# Designing a minibinder for a bacterial HIT domain-containing protein

Target sequence: MKTLWTPWRMQHVLGEAPKVRGCLFEPDENCPYDPNSLLLYRDSEVIVLLNRFPYANGHLLVAPIRHIACLTELSDGESYALMLMVKRSAAIIKQLFSPAGLNIGCNIGACAGAGIADHLHFHIIPRWQGDHNFMTTLAEVRTIPQHIEDTFNILLPEFQKIEQTQEIA

Starting binder: DEEEEEEVFAILYEFLEAMGLDAEDYEEEIEEIYDFGVEYLGLSLEDIEEAMEEAEIHLRDIGGATPYDIVYQALYFILYIAENQ

Co-folded model of the target and the binder:
């Protein structure tokens, strides 16, 4: 028999590591903003997470709060809020990490490589020159565990500024 | 031993092929992954198998990986498994 997978391997955002599976983008109302949850921002329309298993340091996931699979299911208001948060998140990444470039996009449907196929999300992946060098990648992997918590702690204040400066109408 | 070594390489080949890569194009990377997981970290065959299964699940769950991201995730999950023993 192959090694059994534990429920916590799905890396629920909730931080308390409940034994019940759930959508990464639907944490409990009381989910804290801390390195265990990697929750950076949440409002009535969008959510931003730091990816625990990033493709590059600072890999963000930006999703609508509503559990939908395809961007064509978004209302106009949801589309605006989602793309505005993608824009804001990219600006924060550029300011704090000065990447050489960004990969920004989403995958829809299993054939397009949408891993969490039933909940739409945008990737924001910082890129630096030399990312295609295997020896550089090996050296970076050895530091990633420490980087996730540090990266979260650097990002969180910038996302908190968004919440504090939102207009009340 | 040599039989277990061959099984680990087979697992690494199968992982890359499952992710849509031609594993023969990445033989040097596969050797480095083996050296990192088995020689440096001392992981067992079962540990490597678990790491590759978790990496595949994650890569399929999140999507959007380049070939380079896939190789990176193999290394990262090997390290992750080792640190959570």

The site includes target loop residues F53 and Y55, strand residues H123 and R127, and a largely hydrophobic helical patch spanning F134 to I144. The binder meets it with helices 2 to 4 and the loop preceding helix 4.

All structures and binding outcomes here are computed, not measured. Each binder mutant is compared with the reference, the best design so far, and its mutations carry forward only if it becomes the reference.

## 1. E50G/Y80F

Binder E50 forms a salt bridge with target R9, and Y80 rests against target F53. What does removing the charge and hydroxyl do?

Prediction: The pair is computed to be unfavorable. No reliable pose emerges; glycine may loosen helix 3 besides forfeiting the bridge.

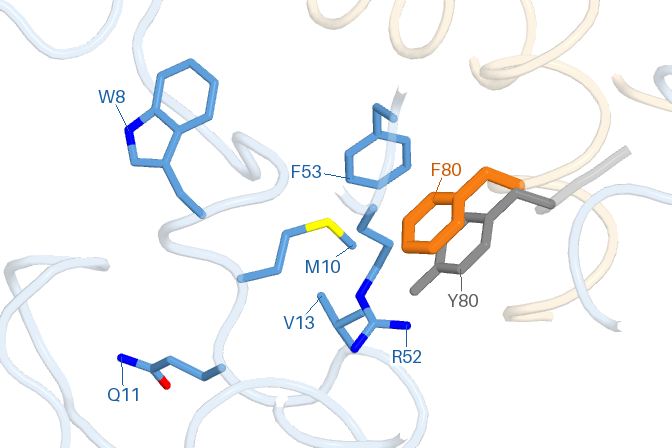
Y80F near target M10 and F53, with the old side chain gray, the new orange and target residues blue. Here and below, any dashes link polar atoms that lie close in one sampled model; the discussion ignores those that don't recur across predictions.

## 2. E54Q/T66K

Binder E54 grazes target R9, and T66 grazes target R127. How does a more positive surface fare?

Prediction: A loss is predicted. The binder's placement is uncertain, but both arginines may disfavor the charge change.

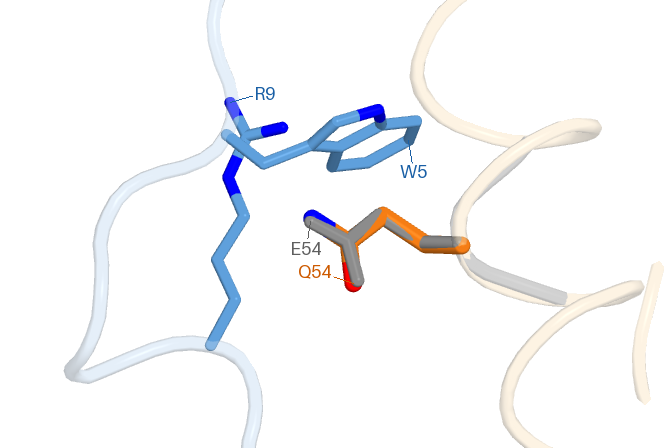
E54Q, overlaid on the reference pose, near target W5 and R9.

## 3. Y68H/Y72F

On binder helix 4, Y68 hydrogen-bonds to target D131 and T137, while Y72 touches target Y55, T137, V141 and I144. What happens with smaller rings?

Prediction: The change is computed to be neutral. In a shifted pose, H68 bonds to target H132 and T137, and F72 trades target Y55 for E140, perhaps an even exchange.

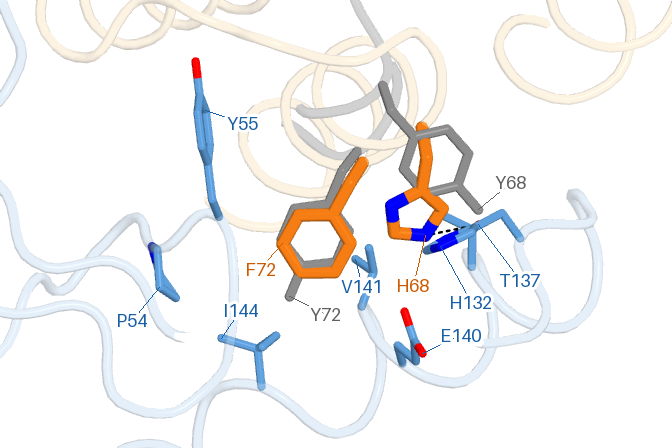
Y68H/Y72F near target Y55, H132, T137 and E140.

## 4. E54F/Y80L

Binder E54 brushes target R9, and Y80 contacts target F53. How do two hydrophobic replacements compare?

Prediction: A large loss is predicted. Without a dependable pose, contacts cannot explain it.

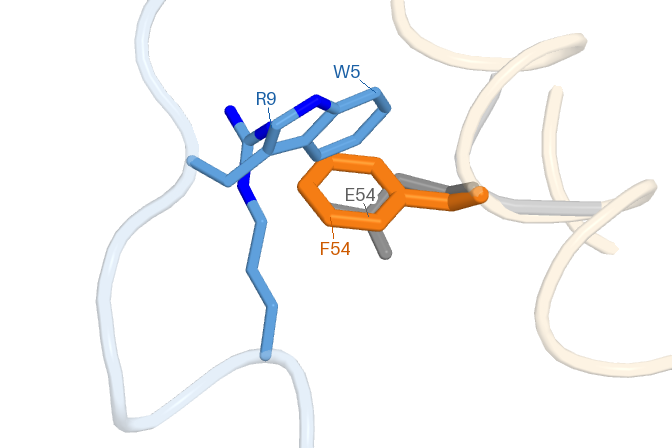
E54F, overlaid on the reference pose, near target W5 and R9.

## 5. H58N/G64M

Binder H58 touches target F53 and bonds to its backbone; loop residue G64 skims target Y55 and N107. What do asparagine and methionine bring?

Prediction: A predicted gain makes this the reference. N58 keeps the bond, while M64 meets target N103 and bonds through its backbone to target R127, possibly anchoring the loop. The pose shifts, bringing binder R60 and D61 against target G113.

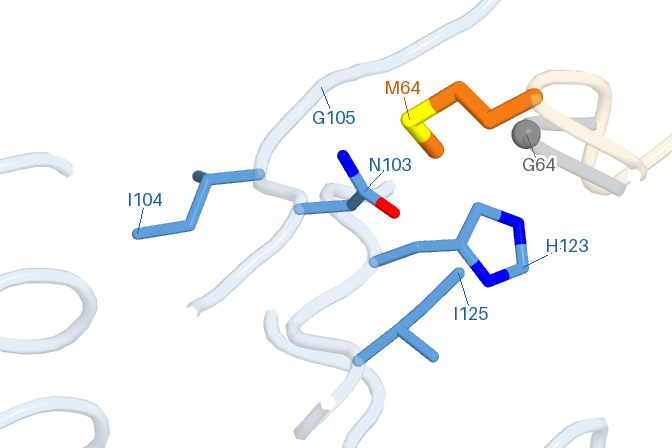
G64M near target N103, G105 and I125, with the old binder overlaid on the new pose.

## 6. M64D/Q73S

Binder M64 contacts target N103 and R127; Q73 touches target Y55 and bonds to the target P54 backbone. What follows from shorter, polar side chains?

Prediction: They are computed to be strongly unfavorable. Both keep only glancing contacts, and the shifted binder leaves target G113, suggesting that reach matters.

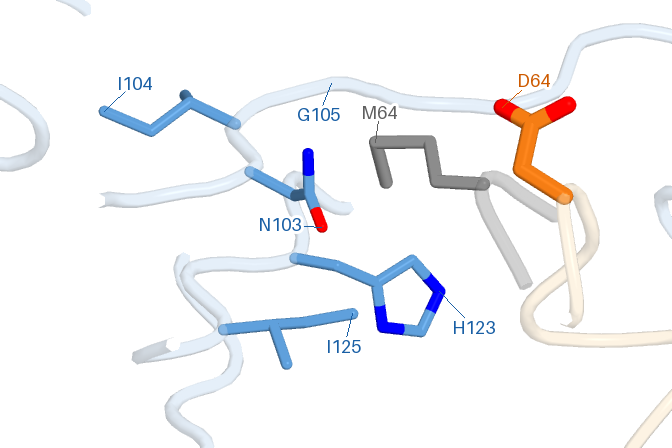
M64D near target N103, G105 and I125.

## 7. I62V/Y76I

Binder I62 nestles among target Y55, H59 and H123. Y76 touches target F53 and I144 and bonds to the target R52 backbone. What does trimming both do?

Prediction: The mutant is computed to be favorable and becomes the reference. V62 retains its partners, while I76 makes only light contact. Less bulk may let neighbors settle: binder Y72 regains target Y55, and Q73 bonds to the target F53 backbone.

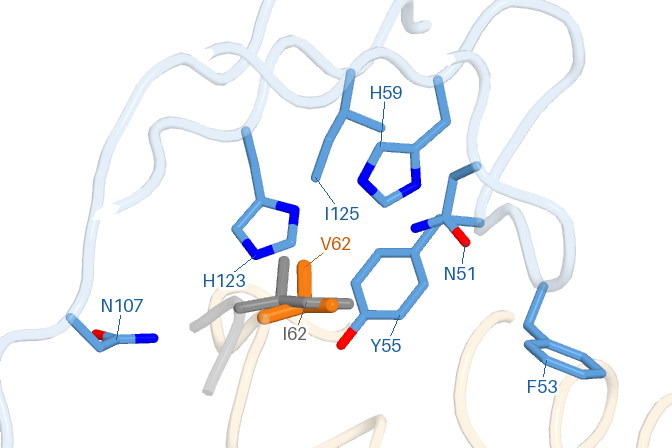
I62V near target Y55, H59 and H123.

## 8. E54G/L75F

Binder E54 now touches target M10, and L75 touches target V141. What if one shrinks and the other grows?

Prediction: Little change is predicted. G54 loses steady contact while F75 adds target L138, so the effects may cancel.

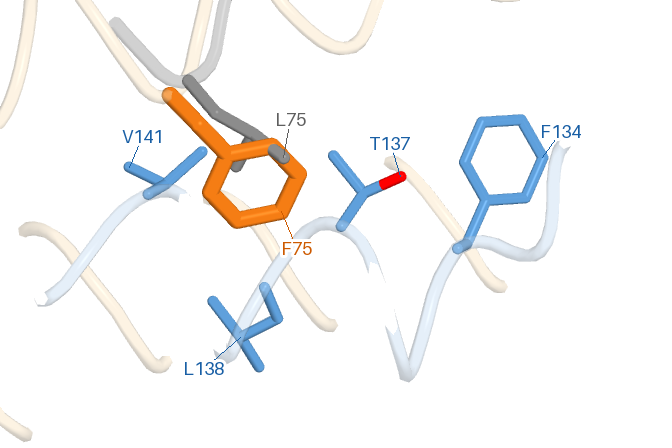
L75F near target F134, L138 and V141.

## 9. Y80S/N84Y

Binder Y80 lies against target M10 and F53, while N84 scarcely reaches target K2. What does moving the tyrosine along helix 4 do?

Prediction: The move brings a predicted loss. S80 only grazes target F53 and Y84 finds no stable partner, so the lost packing apparently goes unreplaced.

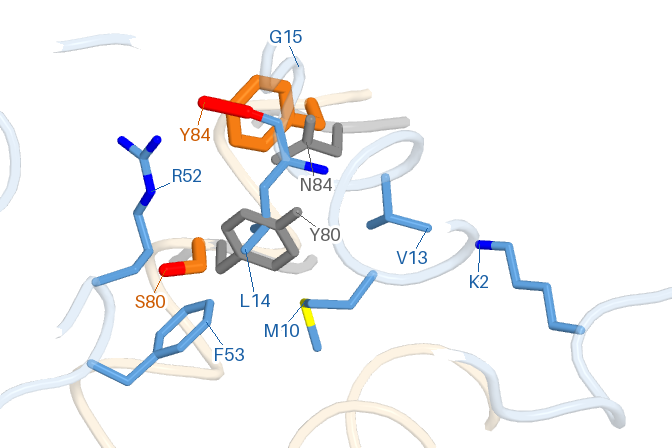
Y80S/N84Y near target K2, M10 and F53.

## 10. I57F/V62N

Binder I57 has no steady partner; V62 sits against target Y55, H59 and H123. How do a ring and an amide fare?

Prediction: The computed result is about the same. F57 reaches target W8, and N62 hydrogen-bonds to target Y55 and H123, perhaps offsetting binder G63's lost bond to that tyrosine.

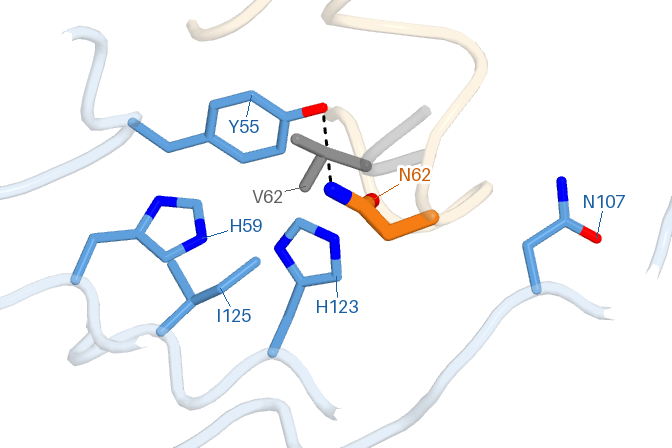
V62N near target Y55, H59 and H123.

## 11. Y40W/F77N

Binder Y40 leans on target R142, and F77 on target M10 and F53. What if one ring grows and the other becomes an amide?

Prediction: The predicted loss is large. No trustworthy pose results, though asparagine may poorly suit those hydrophobic partners.

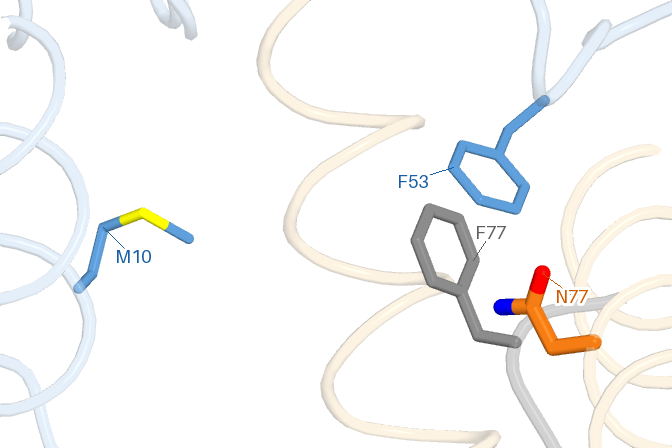
F77N near target M10 and F53.

## 12. E29D/G63E

Binder E29 touches target F134, and the G63 backbone bonds to target Y55. What comes of shortening one acid and adding another?

Prediction: This is computed to be strongly unfavorable. The pose shifts, D29 disengages, and E63 meets target N107 without the former bond. The loop may need glycine's backbone freedom.

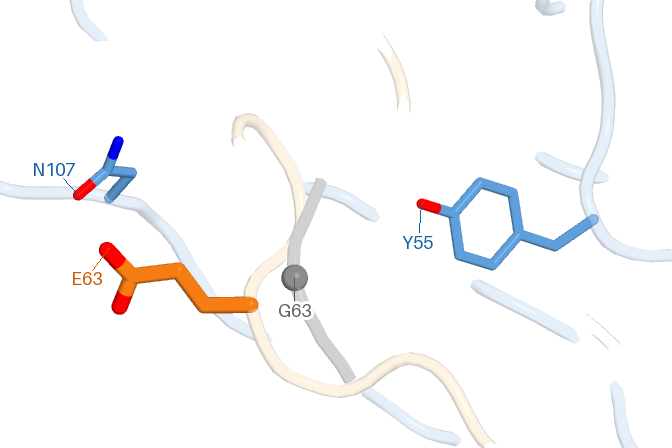
G63E near target Y55 and N107.

## 13. D69E/F77Y

Binder D69 forms a salt bridge with target R127; F77 contacts target M10 and F53. How do conservative mutations compare?

Prediction: They give a predicted loss. E69 preserves the bridge, but Y77 loses target M10, possibly because its hydroxyl suits that nonpolar neighbor poorly.

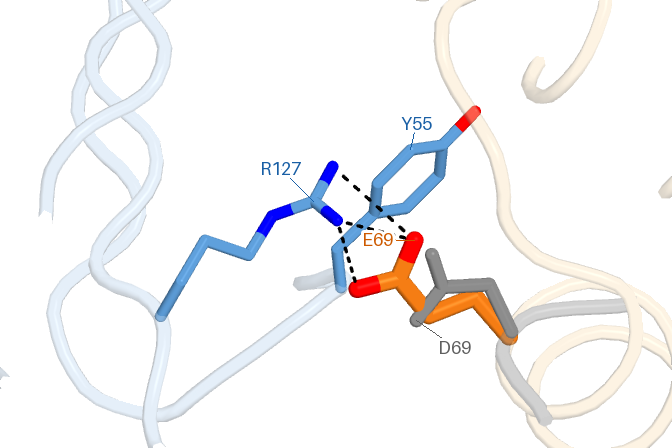
D69E near target Y55 and R127.

## 14. Y40E/E54L

Y40 on binder helix 2 touches target R142, and E54 on helix 3 touches target M10. What does relocating the negative charge do?

Prediction: A gain is predicted, and this becomes the reference. E40 forms a salt bridge with target R142, while L54 meets target V13. Charge pairing, hydrophobic packing or both may contribute.

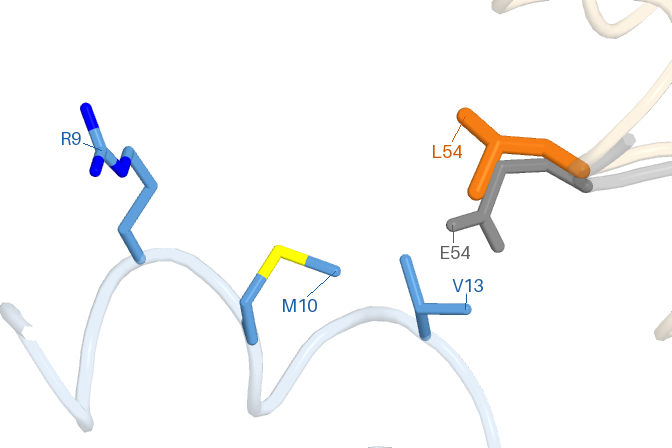
E54L near target R9, M10 and V13.

## 15. D61Y/Y72W

Binder D61 hydrogen-bonds to target N107, G113, H121 and H123; Y72 contacts target Y55, T137 and V141. What does extra aromatic bulk do?

Prediction: It is computed to be unfavorable. W72 adds target P54, E140 and I144, but Y61 keeps only the bond to target N107. The broken polar network may outweigh the additions.

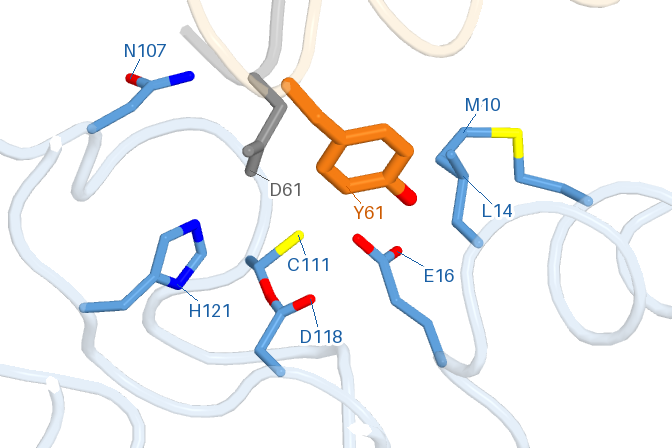
D61Y near target N107, D118 and H121.

## 16. M64G/I76F

Binder M64 engages target N103 and R127, and I76 touches target V141. What follows from restoring glycine and adding a ring?

Prediction: The outcome is a predicted loss. F76 reaches target F53, P54 and I144, but G64 disengages and binder Q73 loses its bond to target F53. Either lost interaction could be responsible.

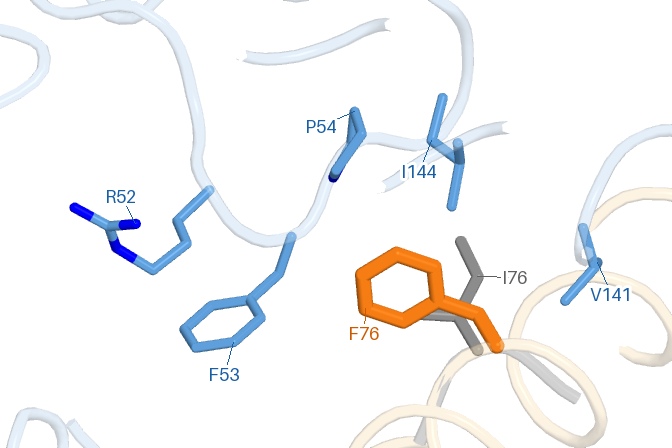
I76F near target F53, P54, V141 and I144.

## 17. L59F/Y72W

Binder L59 and Y72 both rest against target Y55. What happens when both grow?

Prediction: A large loss is predicted. W72 again broadens its contacts, but F59 retains only its backbone bond to target Y55. Binder Q73 loses its target F53 bond and I76 leaves target V141, suggesting crowding.

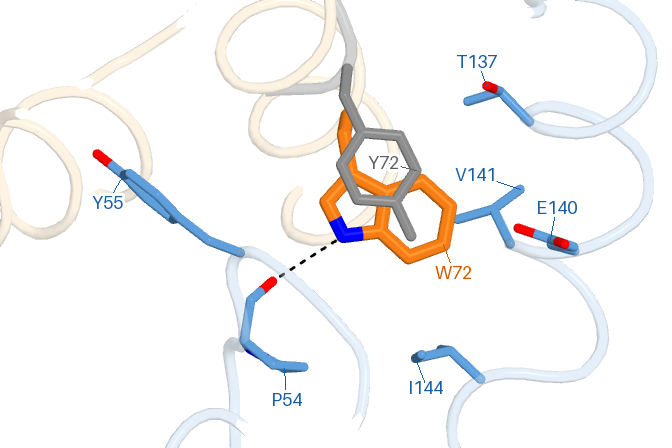
Y72W near target P54, Y55, E140 and I144.

## 18. D69E/Y72K

Binder D69 pairs with target R127, and Y72 touches target Y55, T137 and V141. How do a longer acid and a lysine fare?

Prediction: They are computed to be neutral. E69 keeps its bridge, and K72 forms another with target E140, perhaps compensating for lost aromatic packing.

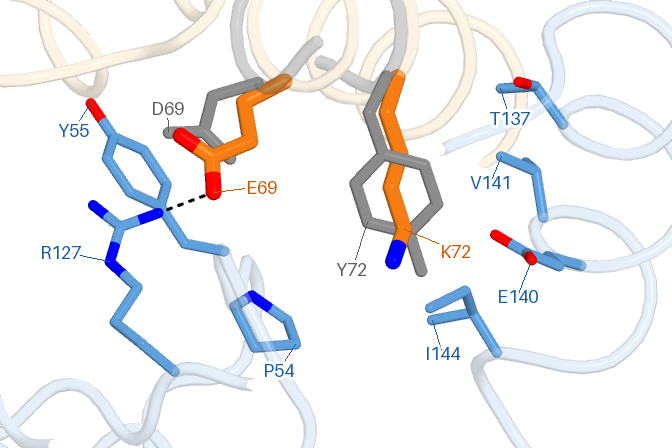
D69E/Y72K near target Y55, R127, T137 and E140.

## What the target wants

The best design is mutant 14, carrying Y40E/E54L/H58N/I62V/G64M/Y76I, with a confidently modeled interface and a large predicted gain over the start.

Final binder: DEEEEEEVFAILYEFLEAMGLDAEDYEEEIEEIYDFGVEELGLSLEDIEEAMELAEINLRDVGMATPYDIVYQALIFILYIAENQ

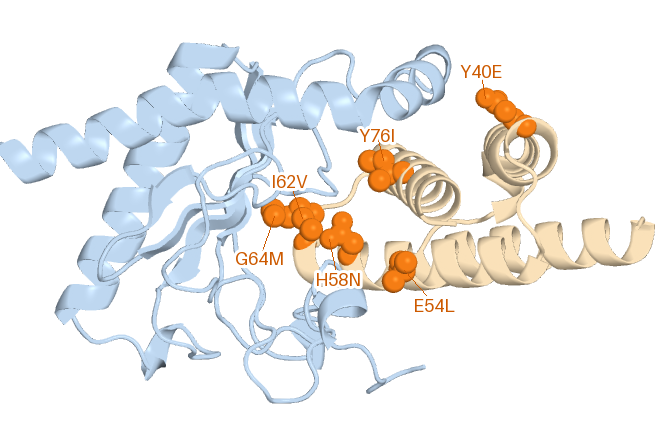
The final complex, with the target pale blue, the binder pale orange and side chains changed from the start as orange spheres.

The predictions favor surrounding target Y55 with compact aliphatic residues at binder 59 and 62, glycine at 63, and amides at 58 and 73 that bond to the neighboring target backbone. Asparagine at 62 also appears tolerated. Nearby, they favor binder M64 against target N103 and binder D61 bonding to target H121 and H123. Acids at binder 40 and 69 complement target R142 and R127.

Hydrophobic contacts complete the modeled interface: binder L54 meets target V13, binder F77 and Y80 cover target F53, and binder V71, L75, I76 and L79 line the target's helical patch. Binder 72 appears to accept tyrosine, phenylalanine or lysine.

The predictions disfavor mutants with added bulk at binder 59, 61 or 63, tryptophan at 72, short residues at 64 or 73, polar groups at 77, or a replacement for Y80. Because every mutation comes in a pair, these individual preferences remain inferences.